# Nanobody design against a bacterial DUF6922 domain

The target is a bacterial DUF6922 domain-containing protein, and the sequence used here may be just one domain of it.

Target sequence: MEFNKNLFWDVQVETLDLEKHARFIIERVVSRGNRQDWQLLKRVYGKERIRDEAVRIRSLDKKTVSFLSVYLGLEKAEFRCCS

The binder is a 120-residue nanobody (VHH).

Starting design: EVQLVESGGGLVQAGGSLRLSCAASGFTFSTNVFTWYRQAPGKEREWVAAILSGGSTNYADSVKGRFTISRDNSKNTVYLQMNSLKPEDTAVYYCNVIRIDSSGRLVEYWGQGTQVTVSS

Structure prediction before any mutation:
């Protein structure tokens, strides 16, 4: 298998900065990542930073919003995607 | 090949200070996140502190105000300054790096650990 860029196939990976592009990376992992990706995301950012970024993501599908709502202890109305 | 080597551990009296170092090699990117973890005997590994590529830091509540994580990109080294040490800080301290690899995957690497013992 010569290629596998499942999460970030549409960008040049070497340009991604875990600090600058936190919201984008969080969105991709929660929408498309596997269980291990999610575990690593929590270690990178922590719950507080994930909450602060996740509520500001413009578009999330219903399953992802429900998951984040439970994880973060937030109502769905608190997410930008759902207002 | 990614390698993380911790150093600076040792025996110290309660109230004292230690500075841990984590020397990293084998990276071609500067967009990594470094994290310190610790594991006391018989306990699960505990997240301690993280520093992102931009210098943003985050700390566990149990160490806030006492520990400071920092990085020196010119030396590819991360530090954990531990002040006001308590016996409950006794643990093996592990350096960890999380990066996005060239295939677009989040990957994680661990060091071998350095022992910190705080006597009362």
């Amino acid at each position: 298998m010569e290629f596998n860029k499942n999460l970030f196939w549409d960008v040049q990976v070497e340009t991604l900065d875990l600090e600058k592009h936190a919201r984008f990376i969080i969105e991709r992992v929660v929408s498309r990542g596997n269980r291990q990706d999610w575990q690593l995301l929590k270690r990178v950012y922590g719950k507080e930073r994930i909450r602060d970024e996740a509520v500001r993501i413009r578009s999330l599908d219903k399953k992802t919003v429900s998951f984040l709502s439970v994880y973060l202890g937030l109502e769905k109305a608190e997410f930008r995607c759902c207002s | 090949e990614v390698q993380l080597v911790e150093s600076g551990g040792g025996l110290v009296q309660a109230g004292g200070s230690l500075r841990l170092s984590c020397a990293a090699s084998g990276f071609t990117f500067s967009t990594n996140v470094f994290t310190w973890y610790r594991q006391a005997p018989g306990k699960e590994r505990e997240w301690v502190a993280a520093i992102l590529s931009g210098g943003s830091t985050n700390y566990a509540d149990s160490v806030k105000g006492r520990f400071t994580i920092s990085r020196d990109n010119s030396k590819n080294t991360v530090y954990l300054q531990m002040n006001s040490l308590k016996p409950e800080d006794t643990a093996v301290y592990y350096c960890n790096v999380i990066r996005i690899d060239s295939s677009g995957r989040l990957v994680e690497y661990w060091g071998q650990g350095t022992q910190v013992t705080v006597s009362s």

On the target, the starting site combines hydrophobic residues (Phe8, Val13, Leu16, Leu18, Ile25, Leu40 and Val44) with charged ones (Glu14, Asp17, Glu19, Asp37 and Arg43). The binder's CDR3 covers most of the hydrophobic surface, CDR2 meets the target's Asp17 and Glu19, and CDR1 adds packing.

All structures and binding outcomes here come from computation, not measurement. Numbering runs sequentially along each chain and follows no antibody scheme. Mutations are always in the binder, and each variant is built on and compared with the best design so far.

## I98R/I100L/S103R/R105L

Four CDR3 residues change. Ile98 packs on target Leu40 and Val44, and Ile100 on target Phe8, Val13, Leu16, Leu18 and Ile25. Ser103 grazes target Lys5, and Arg105 forms a salt bridge with target Asp37. The combination probably impairs binding severely, and no reliable pose emerges. Placing a charge on a hydrophobic surface and removing a salt bridge could both be costly, but their effects cannot be separated.

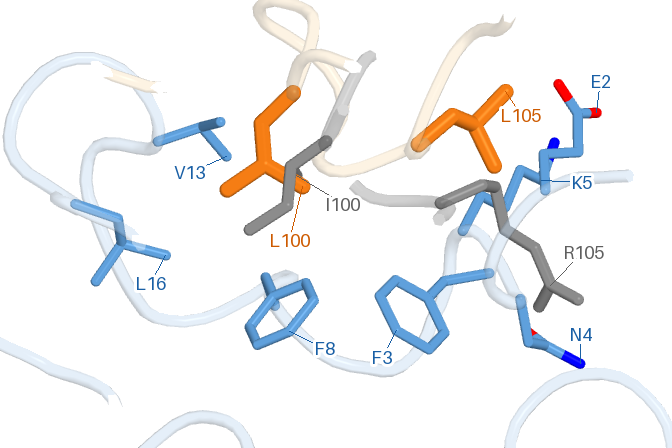
I100L and R105L near target Lys5, Phe8, Val13 and Leu16, with old side chains in gray, new ones in orange and target residues in blue. These views use one predicted model apiece and draw its polar contacts as dashes; the text follows the consensus of the predictions, so the two can differ.

## D101S

Asp101 in CDR3 only brushes target Val13. Incorporating D101S is predicted to leave affinity about the same. Serine is just as peripheral, which suggests that the charge matters little here. Elsewhere, binder Arg105 gains packing on target Leu7, while binder Phe29 loses target Glu14. The starting design is retained.

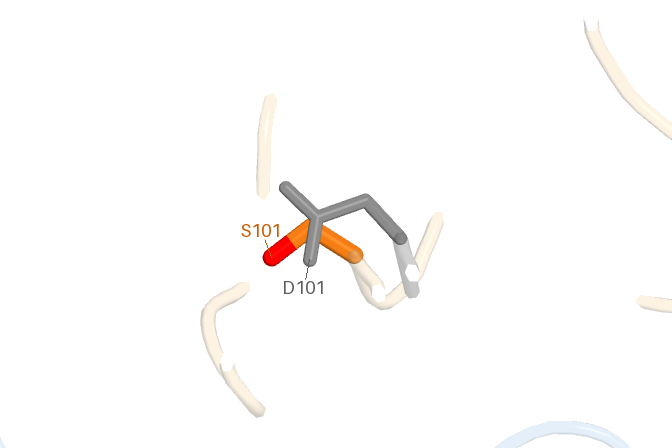
D101S, with no target residue close enough to be drawn.

## F29W/N58S

Phe29 in CDR1 packs on target Glu14, and Asn58 in CDR2 has no stable contact. With F29W/N58S, predicted binding deteriorates and the binder's placement becomes uncertain. The larger tryptophan may fit poorly, though neither mutation is tested alone.

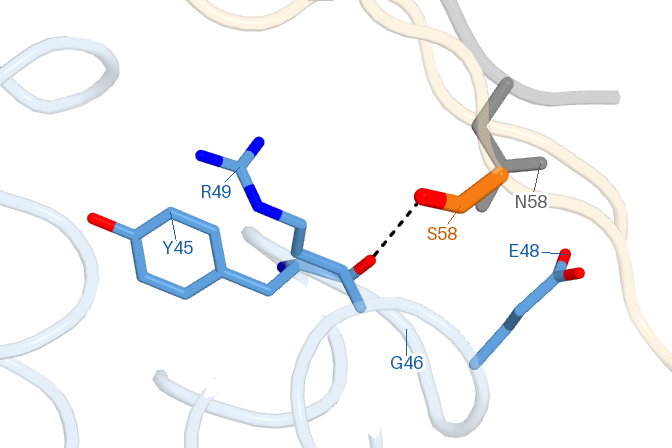
N58S with target Tyr45, Gly46, Glu48 and Arg49.

## I100M

Ile100 sits in the target's hydrophobic cluster of Phe8, Val13, Leu16, Leu18 and Ile25. The I100M change is predicted to hurt binding, and it leaves no dependable pose. Methionine is also hydrophobic, so the cluster may need isoleucine's compact, branched shape.

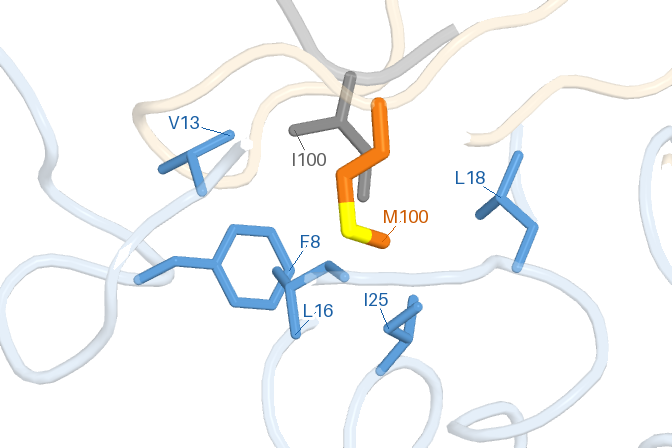
I100M, overlaid on the earlier pose, with target Phe8, Val13, Leu16, Leu18 and Ile25.

## L52R/G54Q/S56R/I100Y

Three of these residues meet target Glu19: Leu52 by packing, Gly54 by a backbone hydrogen bond and Ser56 by a hydrogen bond. Ile100 occupies the hydrophobic cluster. For predicted binding, this set is highly detrimental, and the complex is not modelled with confidence. Arginines might seem to suit a glutamate, but any such benefit may be outweighed by crowding in CDR2 or the loss of Ile100.

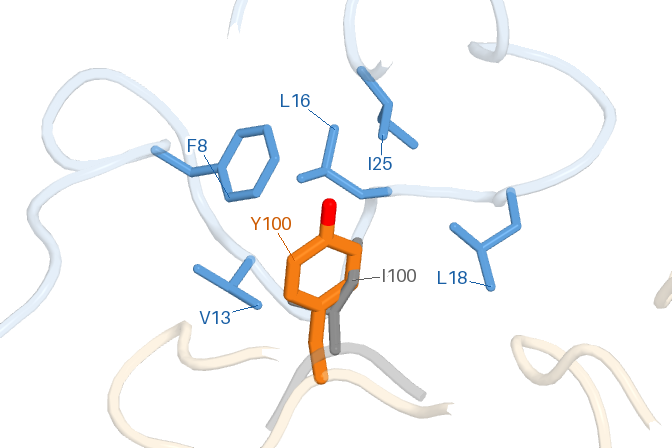
I100Y, overlaid on the earlier pose, with target Phe8, Val13, Leu16, Leu18 and Ile25.

## N32Y/L52G/N58K/E108Q

Asn32 grazes target Leu18, Leu52 packs on target Glu19, and Asn58 has no lasting partner. Glu108 packs on target Leu40 and forms a salt bridge with target Arg43. These mutations probably weaken binding greatly, and no clear pose results. Losing both the leucine's packing and the salt bridge is a plausible cause.

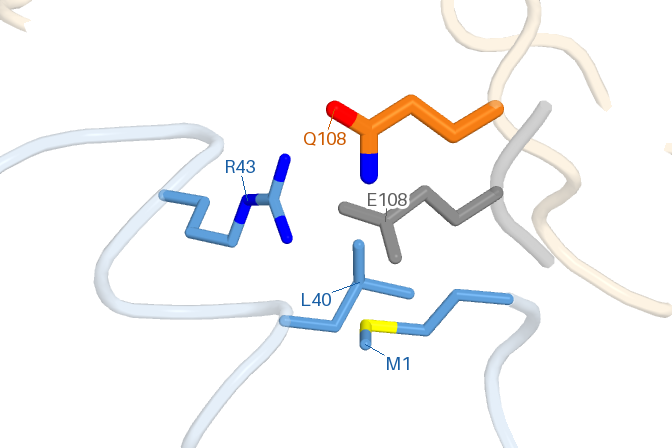
E108Q with target Met1, Leu40 and Arg43.

## L52K/G104D

Leu52 rests on target Glu19, while Gly104 lightly touches target Lys5, Leu7, Phe8 and Val13. Incorporating L52K/G104D is expected to reduce affinity sharply. The pose is unresolved, so the cause is uncertain, but Gly104 may lie too close to the target to accept a charged side chain.

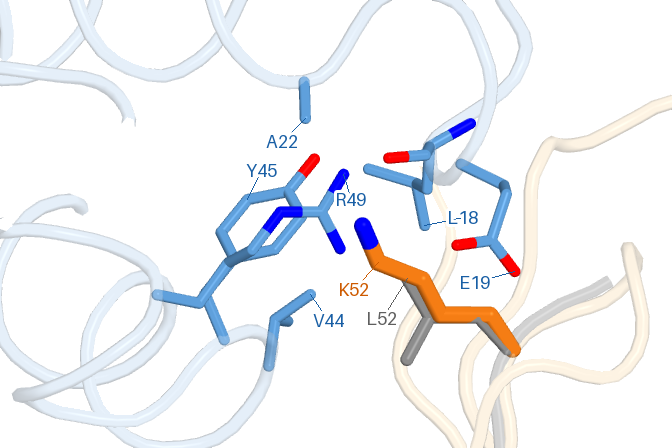
L52K, overlaid on the earlier pose, with target Leu18, Glu19, Val44, Tyr45 and Arg49.

## S53D/R105Y

Ser53 hydrogen-bonds to target Asp17, and Arg105 pairs with target Asp37. With S53D/R105Y, predicted binding improves, and this becomes the best design so far.

Tyr105 packs on target Asn4, Lys5 and Asn6. Asp53 packs on target Leu18 and hydrogen-bonds to its backbone, while binder Thr31 gains a hydrogen bond to the target's Leu16 backbone. These gains apparently outweigh the costs: Asp53 lies near the like-charged target Asp17, Gly54 loses its bond to target Glu19, and Ile100 loses target Leu16 and Leu18. Neither mutation can be credited alone.

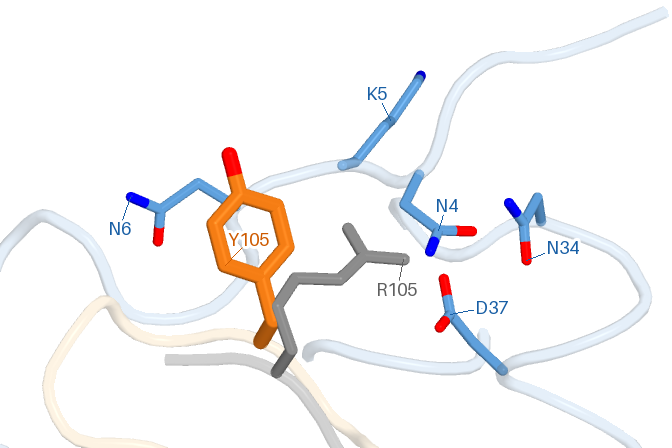
R105Y with target Asn4, Lys5, Asn6, Asn34 and Asp37.

## L52P/E108L

Leu52 now packs on target Leu18 and Glu19, and Glu108 still contacts target Leu40 and Arg43. The L52P/E108L change is predicted to hurt binding badly, with no trustworthy pose. Proline may distort CDR2, and leucine cannot form the salt bridge.

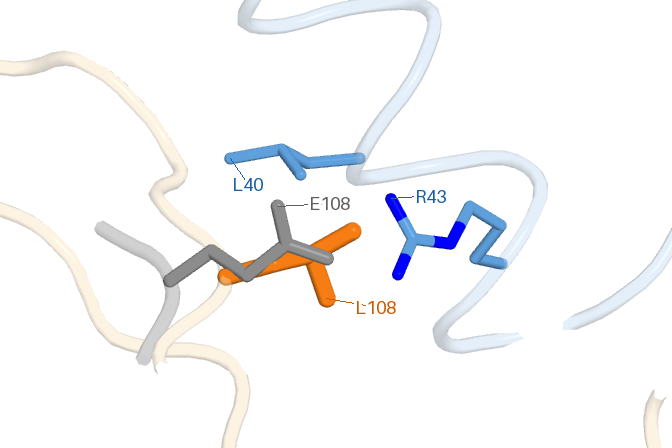
E108L, overlaid on the earlier pose, with target Leu40 and Arg43.

## G54L

Gly54 has no stable target contact at this stage. For predicted binding, G54L is beneficial, and it is carried forward. Leu54 packs on target Asp17 and Glu19. Even acidic side chains have nonpolar carbons, and leucine probably gains by covering surface that glycine cannot reach.

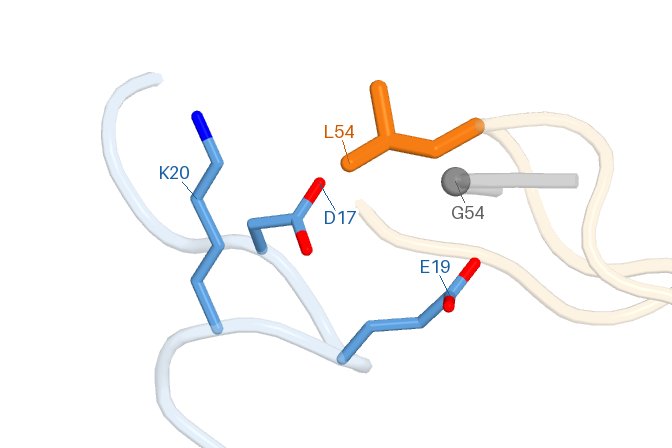
G54L with target Asp17, Glu19 and Lys20.

## D53S

Asp53 sits close to the like charge of target Asp17. Returning it to serine probably impairs binding, so Asp53 stays. Ser53 hydrogen-bonds to target Asp17 and, through the backbone, to Glu19, and Ile100 regains target Leu16. However, binder Thr31 loses its packing on target Leu18 and its hydrogen bonds to the Val13 and Leu16 backbones. In this background, the CDR1 contacts seem to be worth more than relief from repulsion.

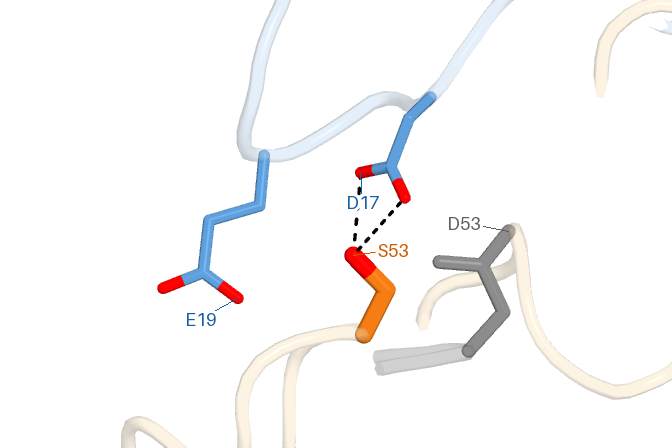
D53S with target Asp17 and Glu19.

## S56T/L106F

Ser56 is now only in slight contact with target Glu19, and Leu106 packs on target Asp37 and Leu40. Incorporating S56T/L106F is predicted to reduce affinity substantially.

Thr56 hydrogen-bonds to target Glu19, Phe106 packs on target Leu7, Val29 and Leu40, and Leu52 reaches target Tyr45. Yet Gly104 loses its backbone pairing with target Phe8, and Thr31 its bond to the target's Val13 backbone. The larger ring may push CDR3 out of place, although it is not tested alone.

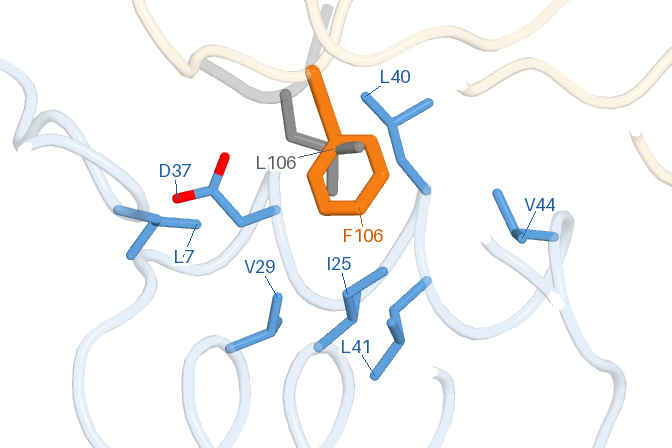
L106F with target Leu7, Val29, Asp37 and Leu40.

## E108Q

Glu108 packs on target Leu40 and forms the salt bridge with target Arg43. With E108Q, predicted binding deteriorates sharply and no convincing pose remains. Glutamine is similar in size but neutral, so this design appears to depend on the charge pair.

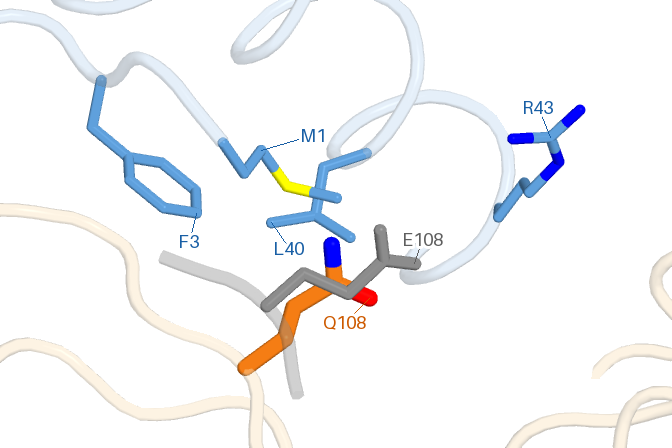
E108Q with target Met1, Phe3, Leu40 and Arg43.

## D53S/S103N/Y105R/E108Q

Asp53 lies beside target Asp17, Ser103 makes a backbone hydrogen bond to target Asn6, and Tyr105 packs on target Asn4, Lys5 and Asn6. Glu108 contacts target Leu40 and Arg43. The combined change is predicted to help binding and becomes the best design so far, although D53S and E108Q each do harm alone.

Ser53 hydrogen-bonds to target Asp17 and Glu19, Asn103 keeps the bond to Asn6, Arg105 packs on Asn4 and Lys5, and Gln108 stays on Leu40. Thr31 again loses its contacts with target Val13, Leu16 and Leu18. This time, however, the binder's framework residues Tyr37 and Trp47 pack on target Arg43, and Leu52 gains target Val44. Engaging Arg43 through the framework may make the salt bridge dispensable, but which mutation enables this is unknown.

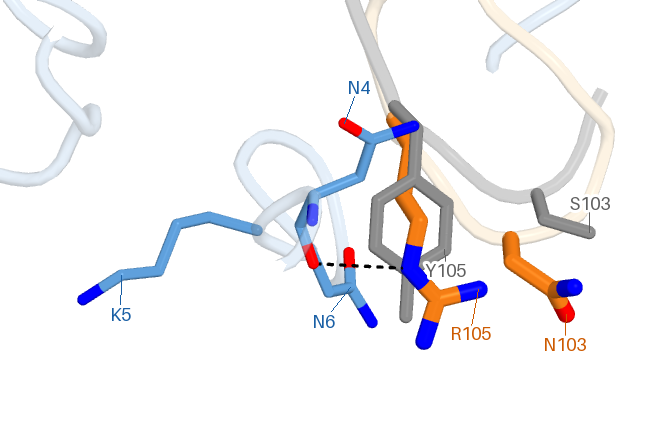
Y105R and S103N with target Asn4, Lys5 and Asn6.

## L54G/I98F/I100Y/D101F

Leu54 packs on target Glu19 and Lys20 and makes a backbone hydrogen bond to Glu19. Ile98 touches target Leu40, Ile100 contacts target Phe8, Val13, Leu16 and Leu18, and Asp101 grazes Val13. For predicted binding, this set is strongly detrimental, and the pose is undetermined. The added rings may overfill the CDR3 interface just as CDR2 gives up its leucine packing.

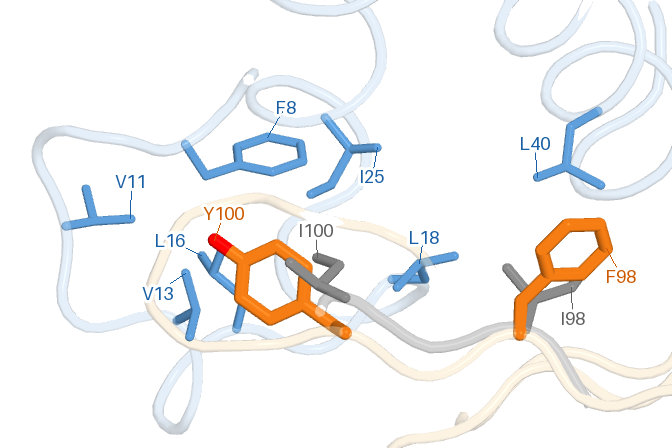
I100Y and I98F, overlaid on the earlier pose, with target Phe8, Val13, Leu16, Leu18, Ile25 and Leu40.

## L52F/L54G/I98F/I100Y

Leu52 packs on target Glu19, Val44 and Tyr45, and Leu54 on target Glu19 and Lys20. Ile98 meets target Leu40, and Ile100 sits in the hydrophobic cluster. These mutations probably impair binding heavily.

The binder shifts. Phe52 packs on target Leu18, Glu19 and Tyr45, and Phe98 on target Leu40, Arg43 and Val44, while Gly54 keeps only the backbone bond. Tyr100 scarcely reaches target Leu16 and Leu18, Val33 loses target Val44, and Ser53 loses target Asp17. The rings seem to find contacts at the expense of the original fit, and new framework contacts do not compensate.

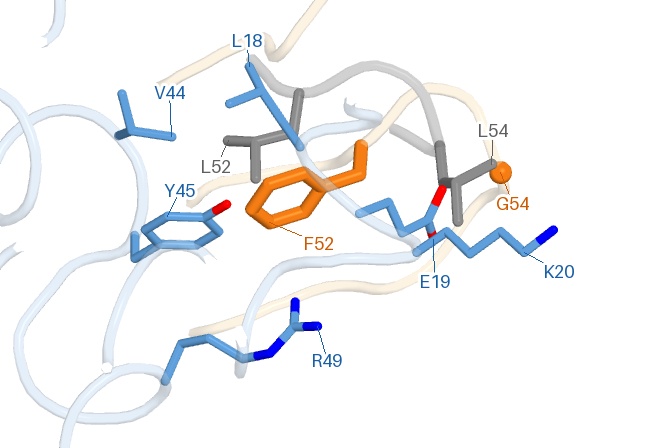
L52F and L54G with target Leu18, Glu19, Lys20, Val44 and Tyr45.

## T31G/L52Y/G55A/I98F

Thr31 brushes target Asp17, and Leu52 packs on target Glu19, Val44 and Tyr45. Gly55 makes a backbone hydrogen bond to target Glu19, and Ile98 touches target Leu40. Incorporating this set is expected to reduce affinity greatly, and it gives no credible pose. Aromatic bulk is again a suspect, and alanine may also strain the CDR2 turn.

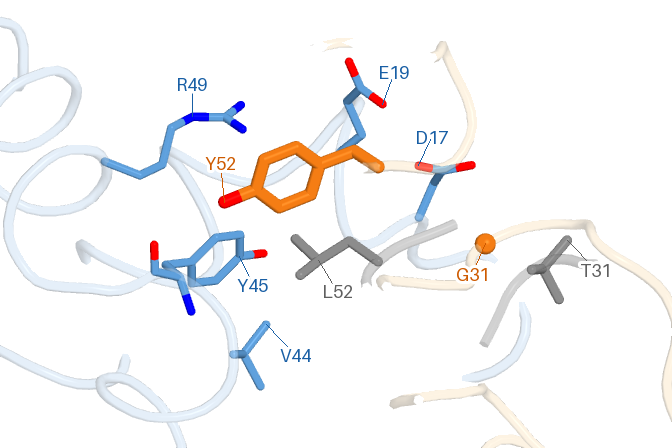
L52Y and T31G with target Asp17, Glu19, Val44, Tyr45 and Arg49.

## V33T/I98V

Val33 packs on target Leu18 and Val44, and Ile98 on target Leu40. With V33T/I98V, predicted binding improves, and both mutations are kept. Thr33 retains target Val44, and Val98 contacts both Leu18 and Leu40, while binder Leu106 loses target Phe8. The smaller valine may let the surfaces settle together, but the contacts do not clearly explain the gain or assign it to either mutation.

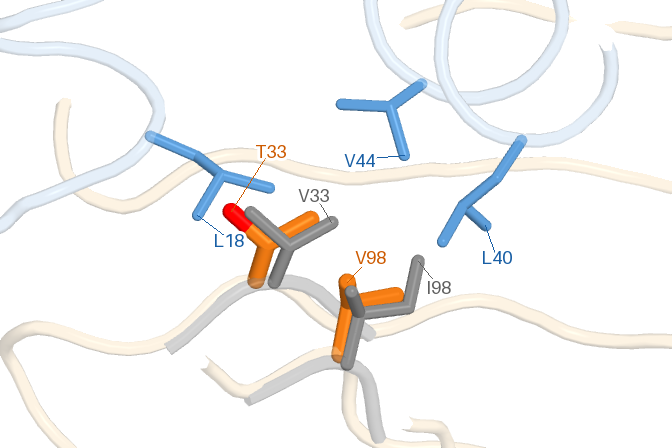
I98V and V33T with target Leu18, Leu40 and Val44.

## The resulting design

The V33T/I98V variant is the best overall, with a confidently modelled interface and far better predicted binding than the start. In total it carries V33T/G54L/I98V/S103N/E108Q, with positions 53 and 105 back at their original residues.

Final design: EVQLVESGGGLVQAGGSLRLSCAASGFTFSTNTFTWYRQAPGKEREWVAAILSLGSTNYADSVKGRFTISRDNSKNTVYLQMNSLKPEDTAVYYCNVVRIDSNGRLVQYWGQGTQVTVSS

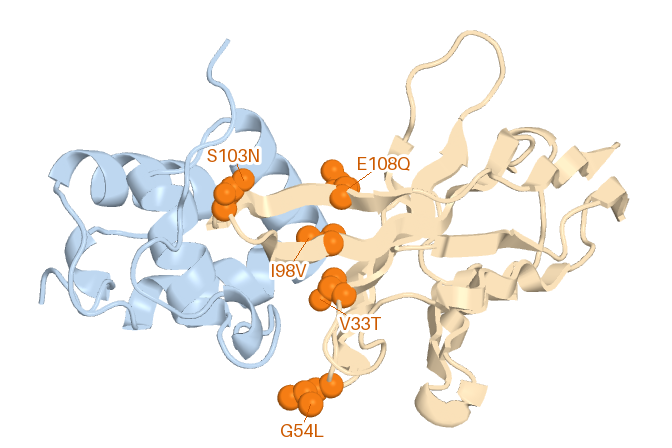
The final complex, with the target in pale blue, the binder in pale orange and side chains that differ from the start as orange spheres.

## What this target wants from a binder

The predictions favor compact, branched side chains on the target's hydrophobic surface: Ile100 against Phe8, Val13, Leu16 and Leu18, and Val98 against Leu18 and Leu40. Nearby, binder Thr33 and Ala50 cover target Val44. CDR3 also follows the target's N-terminal loop, with backbone hydrogen bonds from Asn103 and Gly104 to target Asn6 and Leu7, and with Arg105 packed on target Asn4 and Lys5.

In CDR2, the predictions favor leucines at 52 and 54 for packing around target Glu19, with small residues at 53, 55 and 56 supplying hydrogen bonds to target Asp17 and Glu19. Target Arg43 appears to need a partner, either a salt bridge from Glu108 or the framework's Tyr37 and Trp47.

The models argue against replacing Ile100 or Leu52, putting arginine or phenylalanine at 98, and enlarging Gly104 or Leu106. Only the case for Ile100 includes a single-mutation test, so the rest are more tentative. Preferences at 53 and 108 depend on the surrounding sequence, and are best rechecked whenever other interface residues change.